# Point mutations in a nanobody designed against a RelE/ParE family toxin

The target was a type II toxin-antitoxin system RelE/ParE family toxin from Bacillota.

Target sequence (possibly a single domain): MDRIKIYKPPDGPAQTAEFIEGLEPKLRDKVIRQILYLSRMSPAELREPHYKHFSIEKYQSLYELRERGRVVVRIIFTPCPNGDYLLLHAFVKRQKRDTEKALEHSLRLLASLWDHPEYAVEYIVKEENRK

Starting nanobody (VHH), numbered sequentially along the chain: QVQLVESGGGLVQAGGSLRLSCAASGSVFNIWSMGWYRQAPGKQRELVAAIAWFGLKRYADSVKGRFTISRDNAKNTVYLQMNSLKPGDTAVYYCNLVLNPNDVLTDYWGQGTQVTVSS

Backbone model:
Amino acid sequence: MDRIKIYKPPDGPAQTAEFIEGLEPKLRDKVIRQILYLSRMSPAELREPHYKHFSIEKYQSLYELRERGRVVVRIIFTPCPNGDYLLLHAFVKRQKRDTEKALEHSLRLLASLWDHPEYAVEYIVKEENRK
Amino acid sequence: QVQLVESGGGLVQAGGSLRLSCAASGSVFNIWSMGWYRQAPGKQRELVAAIAWFGLKRYADSVKGRFTISRDNAKNTVYLQMNSLKPGDTAVYYCNLVLNPNDVLTDYWGQGTQVTVSS
Repeated sequence: MDRIKIYKPPDGPAQTAEFIEGLEPKLRDKVIRQILYLSRMSPAELREPHYKHFSIEKYQSLYELRERGRVVVRIIFTPCPNGDYLLLHAFVKRQKRDTEKALEHSLRLLASLWDHPEYAVEYIVKEENRK
Repeated sequence: QVQLVESGGGLVQAGGSLRLSCAASGSVFNIWSMGWYRQAPGKQRELVAAIAWFGLKRYADSVKGRFTISRDNAKNTVYLQMNSLKPGDTAVYYCNLVLNPNDVLTDYWGQGTQVTVSS
């Protein structure tokens, strides 16, 4: 998908891509569509209800994509210097602390990316999930 | 194409402070990271402090709590505030800028600025 990257370590899966593929079809389609909209927007265009920018200084590089169906889905992402968006981590939000855990985890992934820029790979939507 | 200009070095007594500045000019786009390295005579160049585009900062253990890195994105400038200076901080300090981490030809270095800390 143009302008969309995902975090993929060399010895593990692209967690965000696997998470999206594992969603029930209706919710998965909503999430993929919202990522497609993201690929066409600048950071200044990102607004509620589907996008949030975190205002706390520690997390100011992080954004959240928001969707819902039978579960509440969140995807933490960041704008890259080259204008791409990097999807870091996806989760089901059940409790307040789930977001903080995801933000802390996402900062650790960004720290690893500093030393390993090759961990940002192109997001490829599986053909069976294109509509 | 990219030029880095360091300033703020000099001679200072132990316990004193200096502020280094590094301004990037030329075809500067999409900065991945900026930072400071130092090299004392007979030693290898070492990281002092760096800041990534997403705001994470890294410090050498020997300078934690004494040095602070900061960045002015509008001016493409990185600063190193050096407090509580020790004779062991004496070195040439080099500014570093990385534009594209996947292309080593986009790593840029300043000419260096001397910092000398006297007893």

All structures and binding effects described here were predicted by computation, and none was measured.

Trial 1. With the starting nanobody as the baseline, the CDR1 mutation S33G was predicted to be severely damaging. Binder S33 had rested against target W114, whereas glycine made no lasting contact. Binder P101 gained a contact with that tryptophan, but binder W32 lost its packing against target W114 and P117, and binder R58 lost its hydrogen bond to the backbone of target A111. The small serine side chain probably helped to seat the target's indole ring, and glycine may also have loosened the loop.

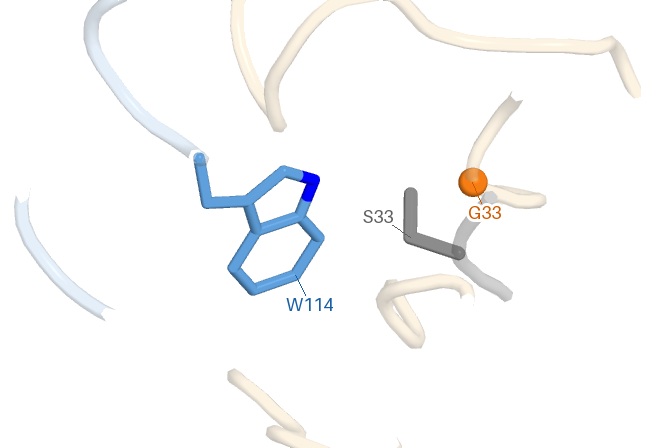
S33G beside target W114, with the old side chain in gray, the new residue in orange and the target in blue. Only one of the repeated predictions is pictured each time, with dashes for its possible hydrogen bonds; the text goes by what most predictions agree on, which may be fewer bonds.

Trial 2. N30M, also in CDR1, ranked lower than the baseline. Both asparagine and methionine lay against P81 in a target loop, so the more hydrophobic side chain found no new partner. The contacts did not explain the decline, although a longer, more flexible side chain may have been harder to accommodate.

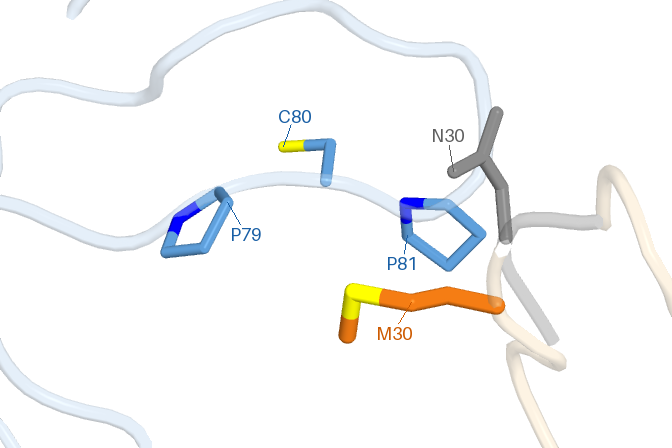
N30M with target P79, C80 and P81, the earlier binder superimposed on the new pose.

Trial 3. Predicted affinity decreased with I51L in CDR2. Either residue only grazed target W114, yet the binder shifted on the target. Binder F54 gained contact with target A111, and binder N100 and P101 with target W114, while binder N30 left target P81 and binder W32 left target L113 and W114. Moving the side-chain branch point may have altered packing within the nanobody, at the expense of the CDR1 contacts.

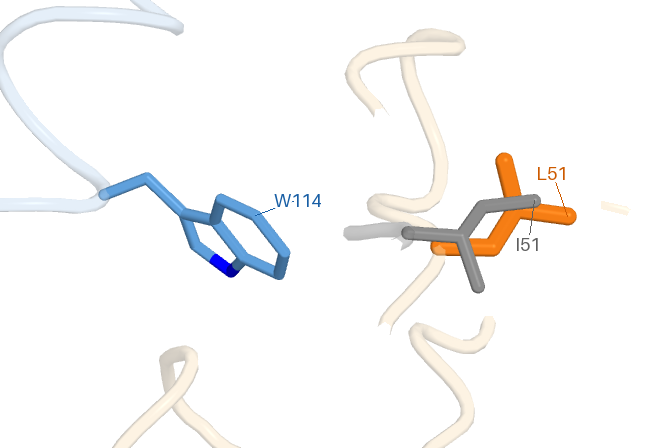
I51L shown with target W114.

Trial 4. The CDR2 variant R58H was predicted to bind far worse. Binder R58 had formed a salt bridge with target D115, donated a hydrogen bond to the backbone of target A111 and lain against target W114. The variant could not be placed reliably, so its contacts were unknown. Histidine is shorter and mostly uncharged at neutral pH, and it probably could not reproduce these interactions with the target helix.

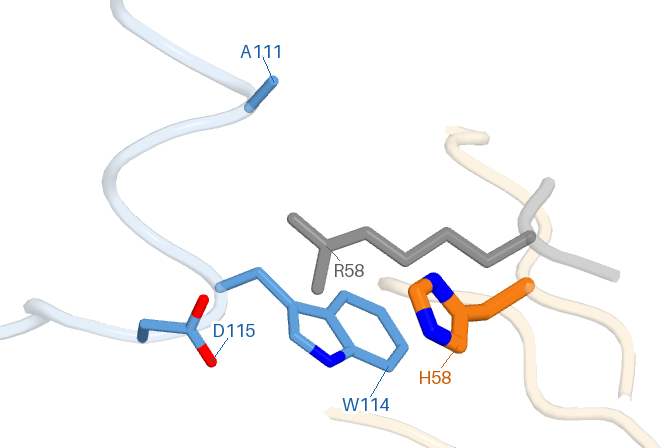
R58H shown with target A111, W114 and D115.

Trial 5. I51F ranked far below the baseline. The original isoleucine had made only marginal contact with target W114, and no dependable binding arrangement emerged for the phenylalanine variant. Taken with I51L, this suggested that binder position 51 mattered for supporting CDR2, where the shape of isoleucine suited better than either its isomer or a bulky ring.

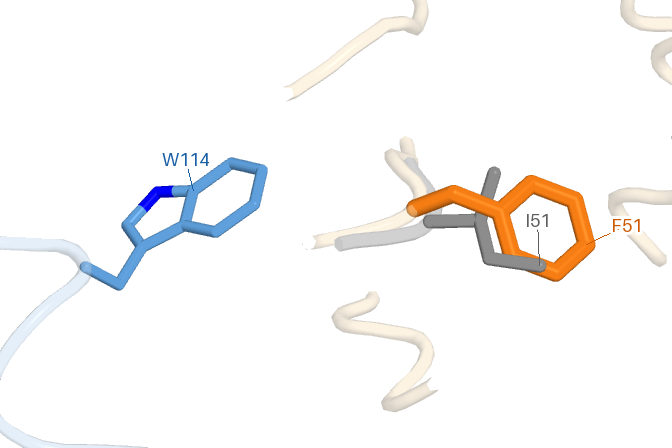
I51F shown with target W114.

Trial 6. Predicted affinity fell sharply with F54Y in CDR2. Binder F54 had packed against the helical target residues L110 and W114, whereas the position of the variant on the target was uncertain. Tyrosine adds only a hydroxyl group, which may have been too bulky or too polar for this hydrophobic patch.

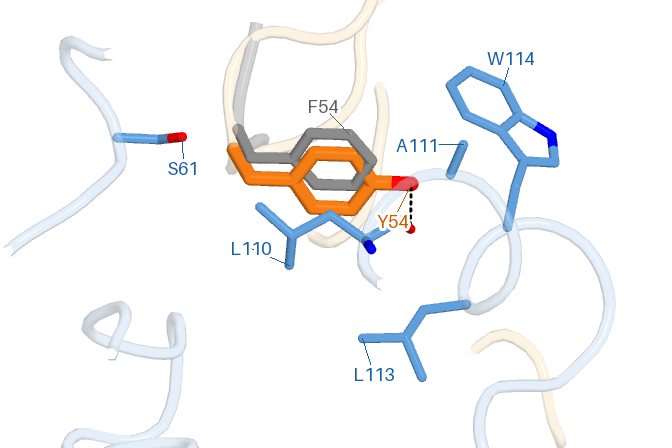
F54Y among target S61, L110, A111, L113 and W114.

Trial 7. N100S in CDR3 was predicted to be advantageous and was carried into the baseline. Neither asparagine nor serine touched the target consistently. Elsewhere, binder W32 gained a hydrogen bond to the backbone of target W114, and binder L105 came to rest on target P117 as binder P101 withdrew from it. The benefit therefore appeared indirect, perhaps because the smaller side chain let CDR3 settle differently.

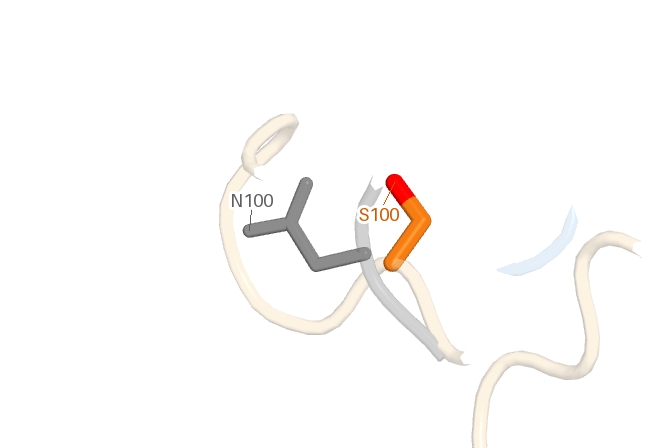
N100S, with no target residue near enough to be drawn.

Trial 8. On the N100S baseline, the CDR3 mutation D103T was predicted to be strongly damaging. Binder D103 had formed a salt bridge with K5 on a target strand. The threonine variant yielded no trustworthy model of the complex, but a neutral side chain cannot form that ion pair, making loss of the charge a plausible cause.

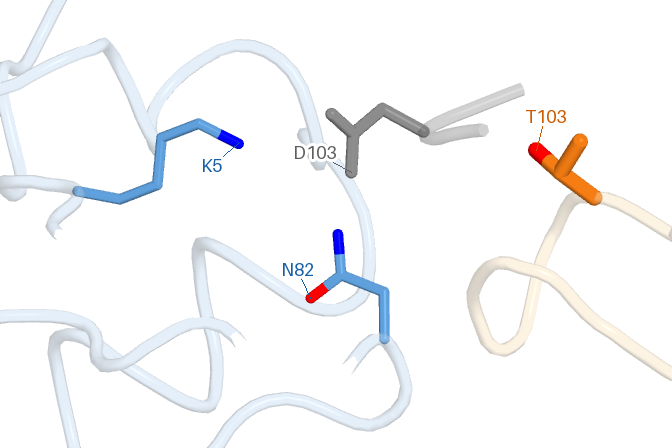
D103T with target K5 and N82, the variant superimposed on the earlier design's pose.

Trial 9. The N30Q variant ranked much lower. In the baseline, binder N30 sat against target P81 and N82, whereas glutamine merely brushed P81. Glutamine keeps the amide but extends it by a methylene group. As with methionine, the added length seemed a poor match for this target loop.

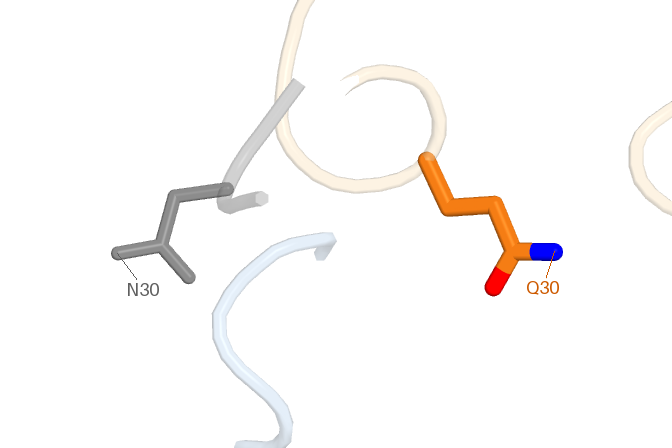
N30Q with the earlier binder superimposed on the new pose and no target residue near enough to be drawn.

Trial 10. A50T in CDR2 caused a large decrease in predicted affinity. Threonine contacted target W114 as alanine had, but the hydrogen bond from binder W32 to the backbone of that tryptophan disappeared. The larger, branched side chain may have crowded the indole ring enough to disturb the neighboring interaction, even though its own contact persisted.

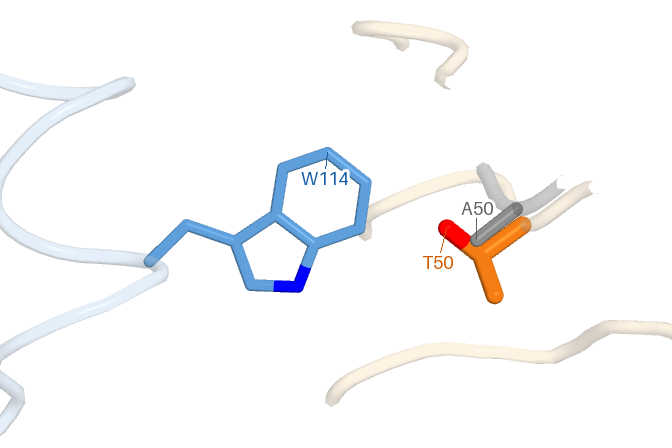
A50T beside target W114.

Trial 11. Predicted affinity rose with N30G, which joined N100S in the baseline. Asparagine had packed against target P81 and N82, while glycine kept only a glancing contact with P81. Its neighbors took over, with binder F29 meeting target N82 and binder W32 meeting target P81, although W32 gave up its hydrogen bond to the backbone of target W114. Given the results with methionine and glutamine, less bulk or greater backbone freedom probably let these aromatic residues approach the target loop. The hydrogen bond was evidently dispensable here, so its loss alone may not have explained A50T.

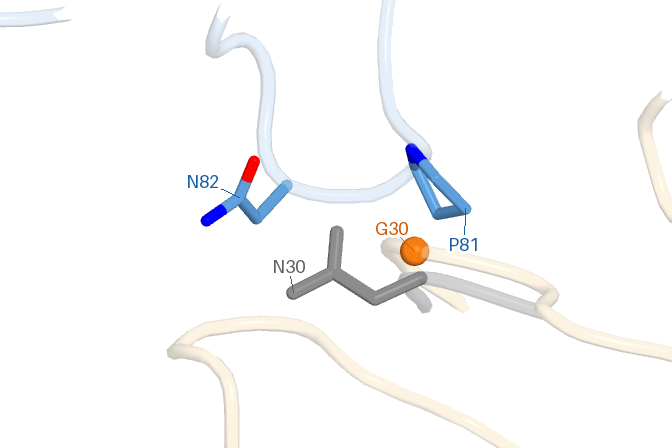
N30G shown with target P81 and N82.

Trial 12. Added to the baseline carrying N30G and N100S, D103N ranked far lower. Binder D103 had formed a salt bridge with target K5 and a hydrogen bond with target N82, while lying near the similarly charged target D84. Asparagine held no stable contact with the target. Because it is close to aspartate in size and shape, this result and D103T both pointed to the negative charge, whose attraction to the lysine apparently outweighed any repulsion from target D84.

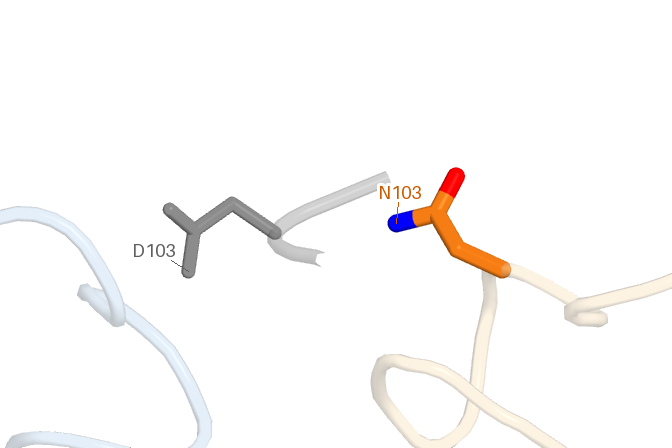
D103N with the earlier binder overlaid on the new pose and no target residue within drawing range.

Trial 13. The CDR1 variant W32E was predicted to bind much worse. Binder W32 had spanned target P81 in the loop and the helical residues L113, W114 and P117, and glutamate retained only P81. The hydrogen bond from binder R58 to the backbone of target A111 was also lost, as was the contact of binder L105 with target P117. A smaller, charged side chain was probably unable to cover this broad nonpolar surface, with consequences that spread to the other binder loops.

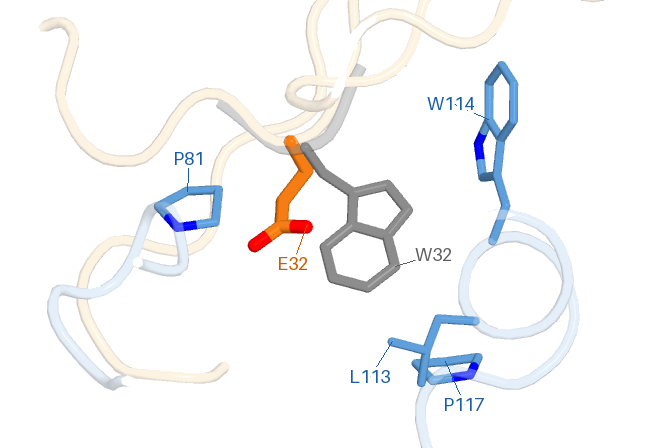
W32E among target P81, L113, W114 and P117.

Trial 14. F54L produced a steep fall in predicted affinity. Binder F54 had lain against target L110, A111 and W114. Leucine kept L110 but exchanged the others for target S61 and T78, both more polar. Hydrophobic character alone thus seemed insufficient, and together with F54Y the result suggested a preference for an unsubstituted phenyl ring against the helix.

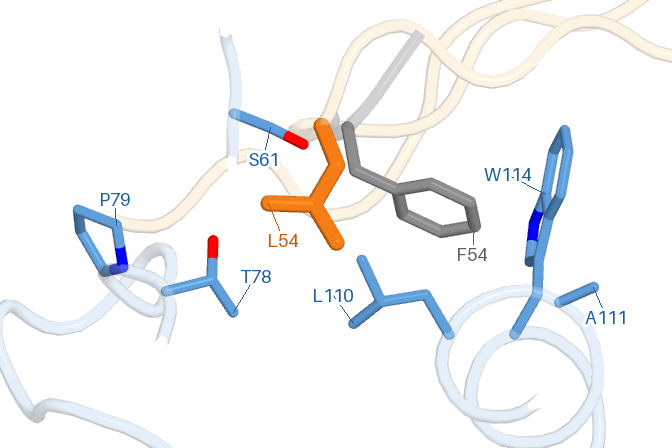
F54L among target S61, T78, P79, L110, A111 and W114.

Trial 15. N102Q in CDR3 was predicted to be tolerated, ranking about level with the baseline, and was not carried forward. Both asparagine and glutamine only skimmed target N82. Lengthening the side chain probably mattered little because it lay at the margin of the interface.

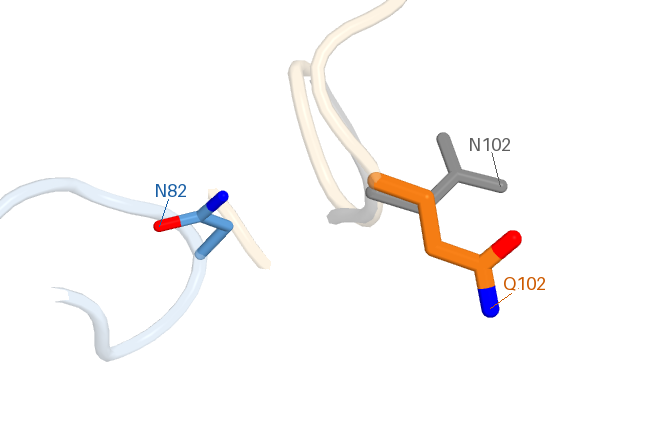
N102Q beside target N82.

The best design overall carried N30G and N100S. It ranked far higher than the starting nanobody, and its interface was modelled with confidence.

Final nanobody sequence: QVQLVESGGGLVQAGGSLRLSCAASGSVFGIWSMGWYRQAPGKQRELVAAIAWFGLKRYADSVKGRFTISRDNAKNTVYLQMNSLKPGDTAVYYCNLVLSPNDVLTDYWGQGTQVTVSS

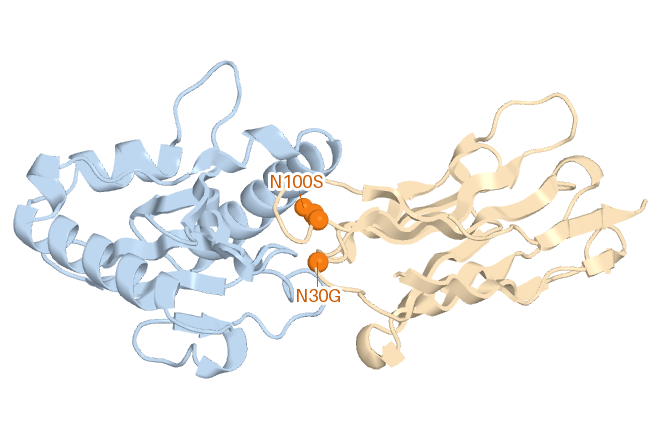
The whole final complex, with the target in pale blue, the binder in pale orange and the N30G and N100S sites as orange spheres.

Against this target, the predictions favored a binder that enclosed target W114 and covered the adjacent helical surface and the P81 loop. Binder W32, S33, A50, A52, F54, L56 and R58 surrounded that tryptophan. The preferred side chains were a large aromatic at 32, a phenyl ring at 54, small residues at 33 and 50 (serine and alanine), and an arginine at 58 able to reach target D115 and the A111 backbone. A negative charge at binder 103 was favored opposite target K5. Binder F29, W53 and L105 added packing on target N82, on P81 and L113, and on P117, respectively, although they, like A52 and L56, were never varied.

The predicted gains came from smaller residues beside these contacts, glycine at binder 30 and serine at 100, which appeared to help their neighbors fit. The predictions argued against longer side chains at 30, an acidic residue at 32, glycine at 33, added bulk at 50, histidine at 58 and neutral residues at 103. They also favored keeping isoleucine at 51 and phenylalanine at 54, where even chemically similar replacements ranked lower.